Client: A loop phenylalanine, just after two aspartates, marks this site on a DUF4102 domain-containing protein from Pseudomonadota.

The target is: MKFDARRAKLLQPQQHIAFDDFPGLRLEATATRRTWTYRYRSPLDGHMRQIKLGDWPAMPLAAAVVKWETKRGIRDTGEEALSH

My starting nanobody is: QVQLVESGGGLVQPGGSLRLSCVASGFTSSLSKNNWFRQAPGKEREFVAGVSATGTRTYYADSVKGRFTVSRDDAKNTVYLQMNSLKPEDTGVYYCKRYDLVLGEPLWGQGTQVTVSS

Backbone model:
């Protein structure tokens, strides 16, 4: 899915952009903020988890993906991204 | 415009080896996630191997672990898939996929045919 600044600006509150290429990475909107999150199923207990990576536009897509890769790598080793 | 061109496919006997190349051209930075997919006739396209956006991690489908190696040469804008110990079930069209983090979009190659048959 293509990502650009226009799509990010036009998000309405409670909407998000999801990425097939980065499973669980989302840009989520409130009235005032656009927040990068990583949503995943924990391999430790099977529960859905969500962590904040940063805010757009200060954190661009490339930086969000780098953080997403780090947190996903920790998930894949069996460590919780929130507990490391 | 960025284009992806796969090469290196062909006909090989079981147990043989092939090396696929995916050459990117255009004005794209090295900031990208690079993956290989394959599709057998009548089946859905499936993930084979990938290189993380940072270049520090590689990922493999369980069916190819220990046999295939993905690598990236940024100086040549090329991603490779070294395929060893090939099996008939590896037969299919192999596609490279590149997600350009500057353009914010995925790009697909046209595919290269790999056939493993005695």

Consultant: All outcomes here are predictions drawn from modeled target–binder complexes, with neither structures nor binding measured. Numbering is sequential along each chain, not an antibody scheme, and residues are the binder's unless assigned to the target. Your phenylalanine, target Phe22, meets Lys33 of CDR1 and Tyr99 and Leu101 of CDR3. This design is our first baseline.

Client: How does p.Ser52Thr + p.Leu101Asp + p.Pro106Asn fare?

Consultant: It is a large predicted loss, with no reliable pose. Ser52 and Pro106 only graze the target, but Leu101 nestles against target Phe22, Leu61, Ala62 and Val65. A carboxylate probably suits that greasy patch poorly.

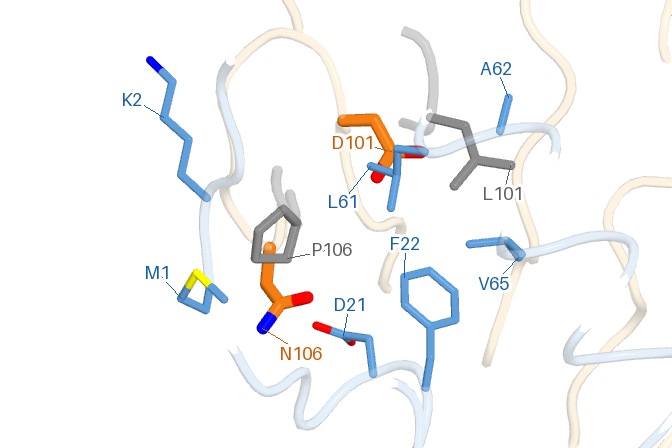
Replacements p.Leu101Asp + p.Pro106Asn on the earlier pose, old side chains gray and new orange, with target residues including Met1 and Phe22 blue. The close-ups each come from a single predicted structure, whose polar contacts are dashed; the text counts only contacts that most of the models share.

Client: And p.Leu101Arg + p.Gly104Glu + p.Glu105Ser?

Consultant: That mutant underperforms badly in silico and cannot be placed confidently. Charge again replaces the leucine, while Gly104's backbone hydrogen bond with target Phe3 and Glu105's salt bridge with target Lys2 are also at stake.

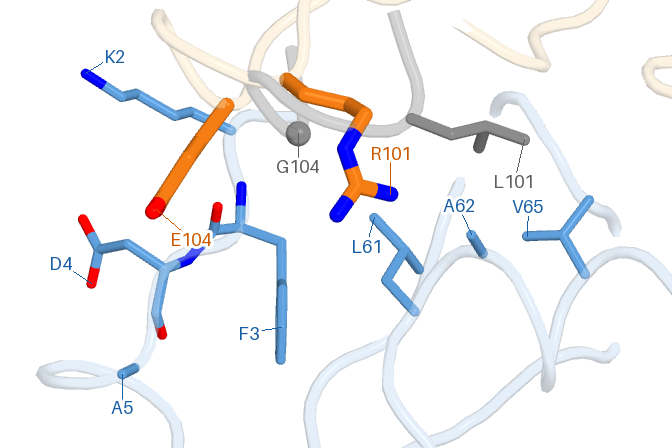
Replacements p.Leu101Arg + p.Gly104Glu on the earlier pose, near target Phe3 and Leu61.

Client: What about p.Ala53Leu + p.Tyr99Asn + p.Gly104His?

Consultant: It is far inferior by the score, without a dependable pose. Ala53's backbone bonds to target Glu69, and Tyr99 bonds to target Met1's backbone while covering target Asp21 and Phe22. Losing the ring or crowding the small positions could be responsible.

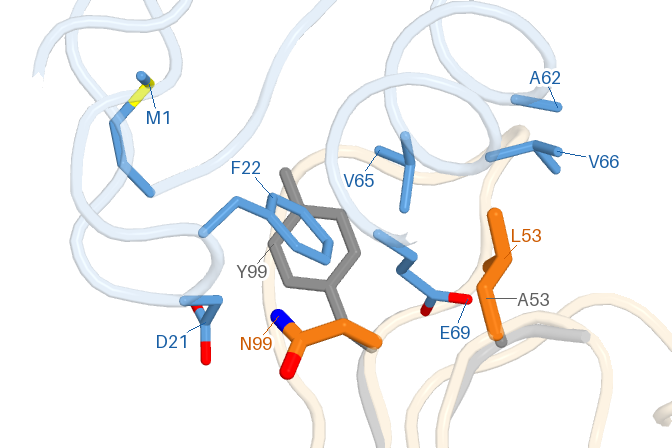
Replacements p.Tyr99Asn + p.Ala53Leu on the earlier pose, near target Phe22 and Glu69.

Client: And p.Lys33Arg + p.Thr54Val + p.Glu105Asp?

Consultant: A large predicted gain makes this the baseline. Lys33 bonds to target Asp21's backbone, whereas Arg33 lies against target Phe22 and Val65 and forms a salt bridge with target Glu69. Val54 gives up threonine's bonds to that glutamate, and Asp105 keeps the bridge to target Lys2.

The pose shifts too: Ala53 loses its bond, Asn35 gains hydrogen bonds to target Asp21, and framework Phe37 meets target Asp20. Arginine's reach plausibly helps, but no replacement is isolated.

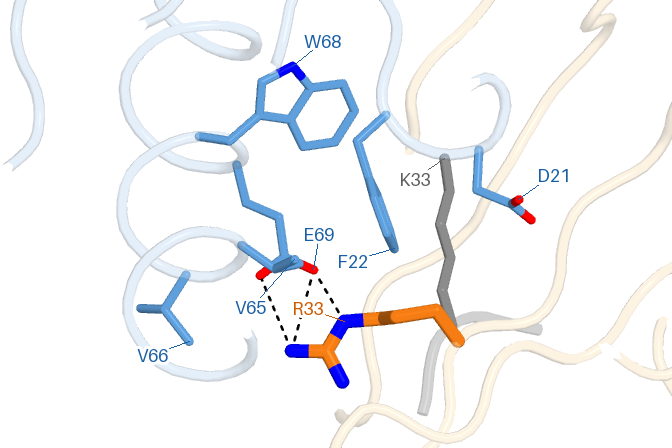
Replacement p.Lys33Arg with target Asp21, Phe22 and Glu69.

Client: What happens with p.Arg57Leu + p.Tyr59His + p.Tyr99His?

Consultant: It underperforms heavily in silico, and its placement is uncertain. In the baseline's CDR2, Arg57 touches target Glu69 and Thr70, and Tyr59 rests on target Trp68, Glu69 and Arg72. Smaller, more polar histidines may replace the tyrosines poorly.

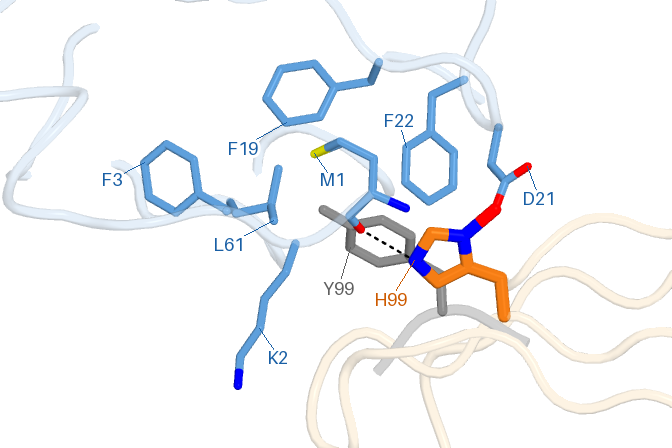
Replacement p.Tyr99His with target Met1, Asp21 and Phe22.

Client: And p.Ser52Val + p.Tyr59Thr + p.Pro106Tyr?

Consultant: The predicted loss is large, and no convincing pose emerges. Threonine probably cannot cover Tyr59's helical patch, and tyrosine may crowd target Met1 and Lys2, where Pro106 now sits.

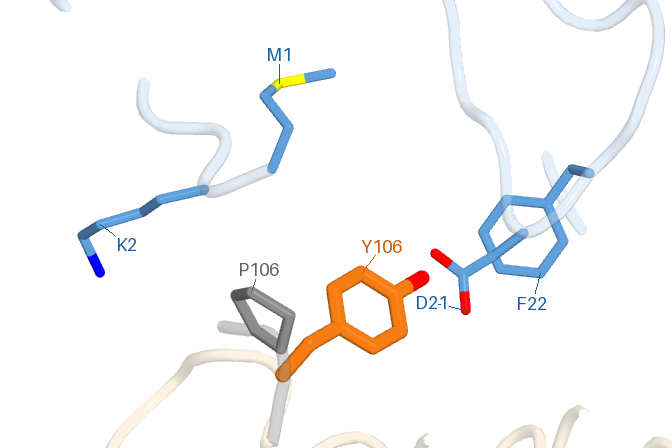
Replacement p.Pro106Tyr on the earlier pose, near target Met1 and Lys2.

Client: How about p.Arg33Asn + p.Tyr59Glu + p.Tyr99Leu?

Consultant: By the score it is far inferior, with no settled pose. It removes two contacting rings and the bridge to target Glu69, which Glu59 might also repel.

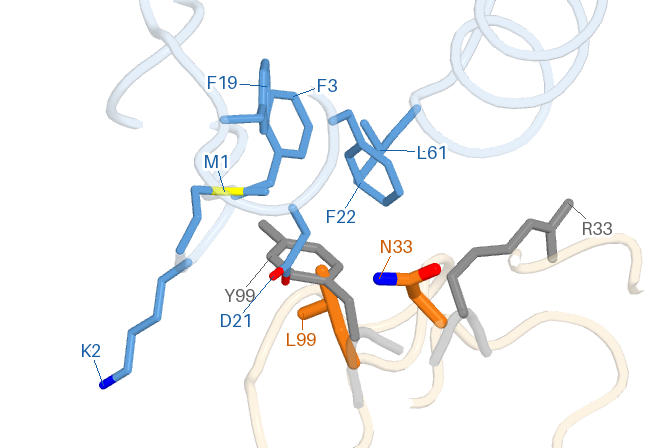
Replacements p.Tyr99Leu + p.Arg33Asn with target Asp21 and Phe22.

Client: And p.Arg33Lys + p.Tyr99Phe + p.Asp105Glu?

Consultant: This brings a large predicted loss, despite conservative chemistry. Lys33 touches target Phe22 and Trp68 but lacks the bridge to target Glu69. Phe99 still packs, but has no hydroxyl for target Met1's backbone, and Glu105 touches target Lys2 without bridging. Framework links to target Arg75 and Asp76 vanish, though Ala53 regains its bond. Packing alone seems insufficient.

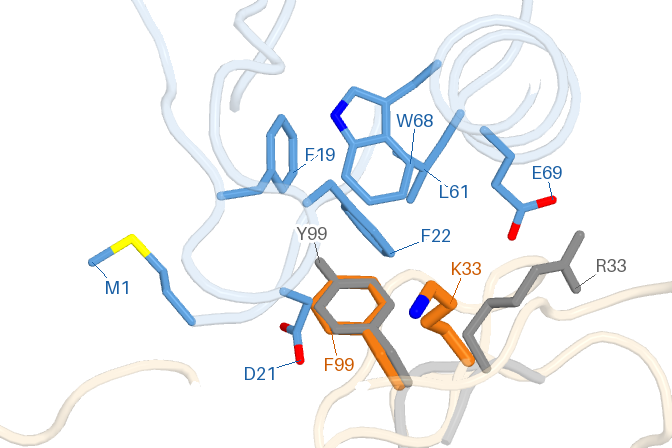
Replacements p.Tyr99Phe + p.Arg33Lys with target Met1, Phe22 and Glu69.

Client: What of p.Tyr59Arg + p.Leu101Trp + p.Asp105Glu?

Consultant: The mutant greatly underperforms in silico and lacks a trustworthy pose. Arg59 might repel target Arg72, and tryptophan may overfill Leu101's patch.

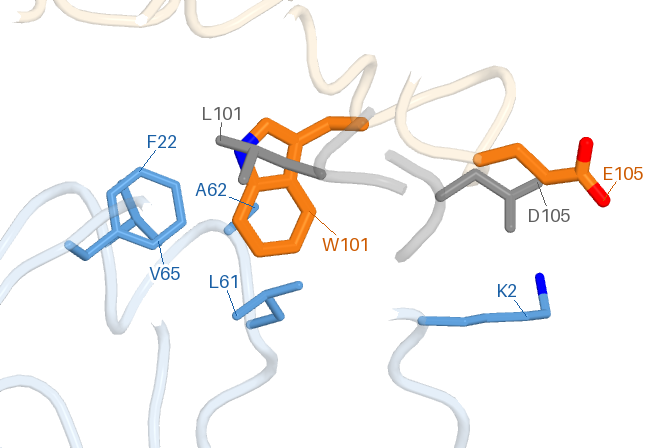
Replacements p.Leu101Trp + p.Asp105Glu on the earlier pose, near target Lys2 and Leu61.

Client: And p.Thr28Ile + p.Tyr59Phe + p.Leu103Pro?

Consultant: It outperforms the baseline in silico and takes its place. Phe59 retains the contacts with target Trp68, Glu69 and Arg72, so the hydroxyl appears dispensable. Position 28 has no lasting contact either way. Pro103 loses a backbone bond to target Lys2 and merely brushes target Phe3. Proline might stiffen CDR3, but the contacts do not explain the gain.

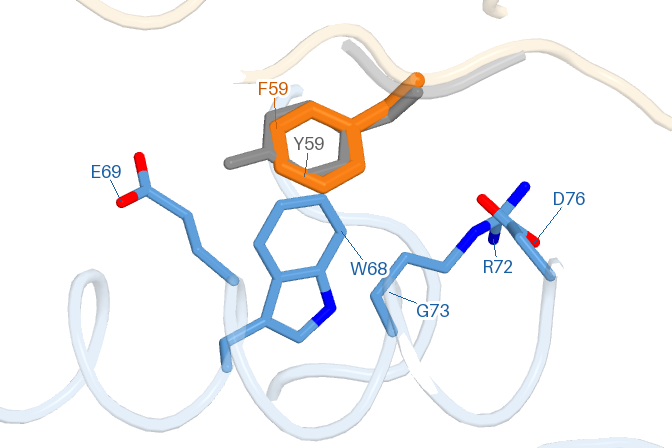
Replacement p.Tyr59Phe with target Trp68, Glu69 and Arg72.

Client: How does p.Arg33Tyr + p.Asn35Tyr + p.Lys97Ala do?

Consultant: It shows a large predicted loss and no reliable placement. The baseline holds target Asp21 through Asn35's hydrogen bonds and Lys97's salt bridge, so replacing both probably leaves that carboxylate short of partners.

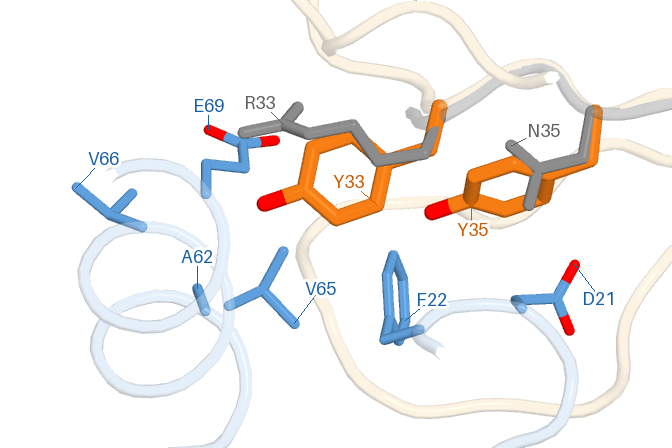
Replacements p.Arg33Tyr + p.Asn35Tyr on the earlier pose, near target Asp21 and Glu69.

Client: And p.Arg33Tyr + p.Tyr99Trp + p.Gly104Asn?

Consultant: That mutant is far inferior by the score. Tyr33 offers target Glu69 a hydrogen bond instead of a salt bridge, although Arg57 now supplies one. Trp99 reaches target Phe19 but loses the bond to target Met1, while Asn104 still bonds to target Phe3's backbone. Leu101, Asp105 and Pro106 also lose contacts, suggesting that CDR3 sits less snugly.

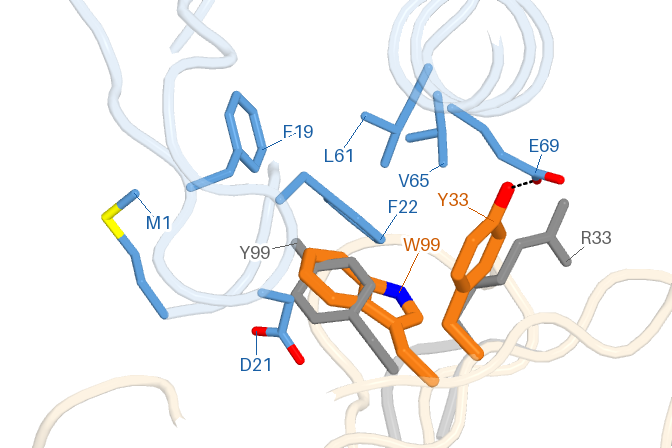
Replacements p.Tyr99Trp + p.Arg33Tyr with target Phe19, Phe22 and Glu69.

Client: What about p.Lys97Arg + p.Tyr99Gly + p.Pro103Tyr?

Consultant: In silico it underperforms severely, leaving the pose unresolved. Arg97 preserves the charge facing target Asp21, but glycine removes Tyr99's whole side chain and, with the proline gone, may loosen the loop.

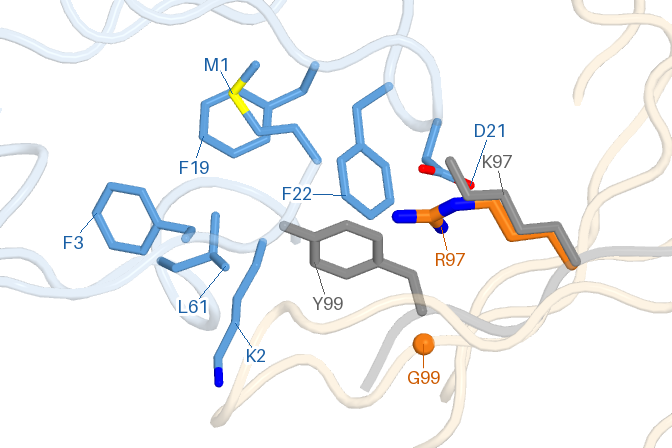
Replacements p.Tyr99Gly + p.Lys97Arg on the earlier pose, near target Asp21 and Phe22.

Client: And p.Arg33Tyr + p.Pro103Leu + p.Gly104Glu?

Consultant: A large predicted loss follows. Tyr33 again trades the salt bridge for a hydrogen bond, and Leu103 only skims target Lys2. Glu104 leans on target Leu61 instead of pairing backbones with target Phe3. Tyr99's bond to target Met1 and Asp105's bridge also disappear, suggesting a disturbed fit along the target's N-terminus.

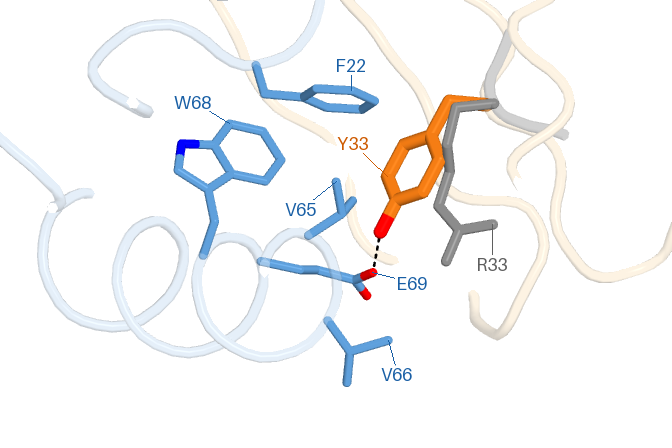
Replacement p.Arg33Tyr with target Phe22, Val65 and Glu69.

Client: How about p.Phe59Tyr + p.Leu101Ile + p.Gly104Arg?

Consultant: It is much inferior by the score, with no credible pose. Tyr59 serves in earlier baselines, so suspicion falls on isoleucine's branching at the hydrophobic patch or arginine's bulk beside target Phe3.

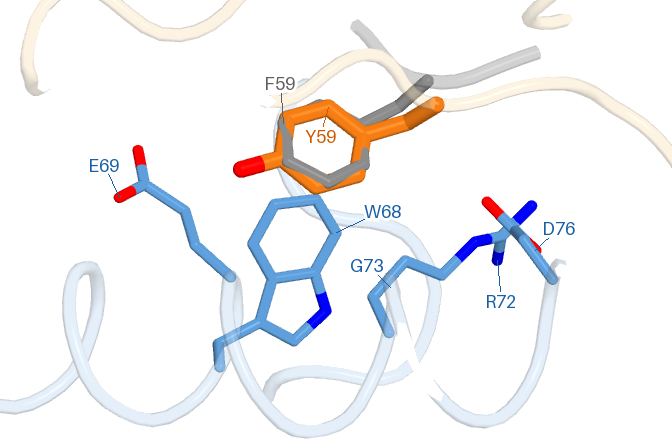
Replacement p.Phe59Tyr with target Trp68, Glu69 and Arg72.

Client: And p.Arg57Met + p.Phe59Ile + p.Asp105Pro?

Consultant: It underperforms by a wide margin in silico and cannot be positioned reliably. Methionine cannot reproduce Arg57's hydrogen bonds to target Thr70 and the backbone of target Glu69. Phe59's ring and Asp105's charge go too, so any of these may contribute.

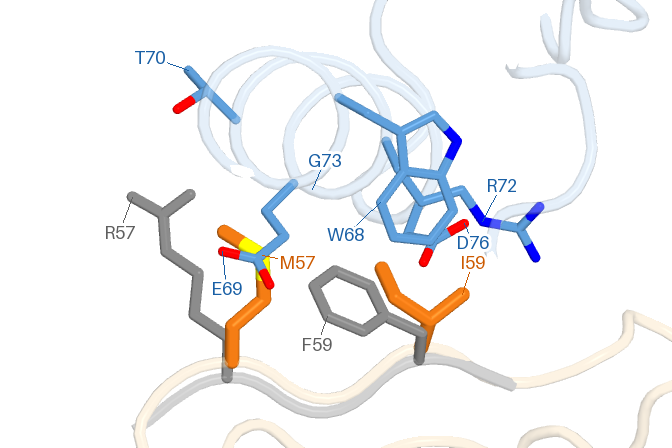
Replacements p.Phe59Ile + p.Arg57Met on the earlier pose, near target Trp68, Thr70 and Arg72.

Client: Which design comes out best?

Consultant: The one carrying p.Thr28Ile + p.Lys33Arg + p.Thr54Val + p.Tyr59Phe + p.Leu103Pro + p.Glu105Asp. It is far superior to the start by the score, and its modeled interface is moderately confident.

Its sequence is: QVQLVESGGGLVQPGGSLRLSCVASGFISSLSRNNWFRQAPGKEREFVAGVSAVGTRTFYADSVKGRFTVSRDDAKNTVYLQMNSLKPEDTGVYYCKRYDLVPGDPLWGQGTQVTVSS

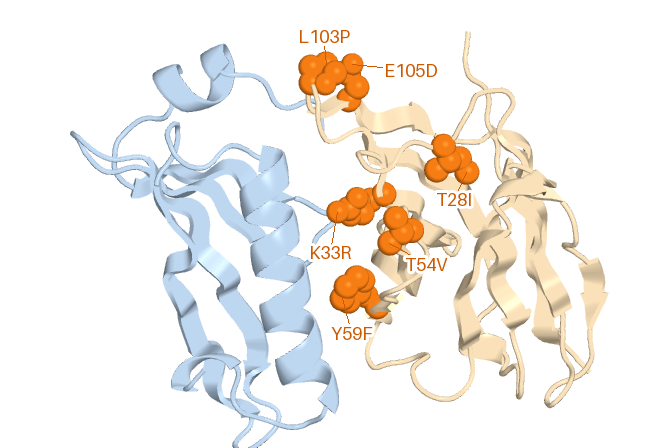
The final complex, target pale blue and binder pale orange, with side chains that differ from the start as orange spheres.

Client: So what does this target want?

Consultant: Replacements come in groups, so each preference is an inference. The predictions favor surrounding target Phe22 with Arg33, Tyr99 and Leu101: arginine also bridges to target Glu69, tyrosine bonds to target Met1's backbone, and leucine fits the hydrophobic patch. They favor Asn35 and Lys97 as polar and positive partners for target Asp21, with Gly104, acidic Asp105 and Pro106 along the target's N-terminus.

On the target's helix, they favor a phenyl ring at 59 and hydrogen bonds from Arg57, supported by framework Tyr60, Asp62 and Lys65. They disfavor charge or altered shape at 101, side chains at 104, loss of the ring at 59, and even close substitutes for Arg33 and Tyr99 that keep the packing but drop the polar bonds.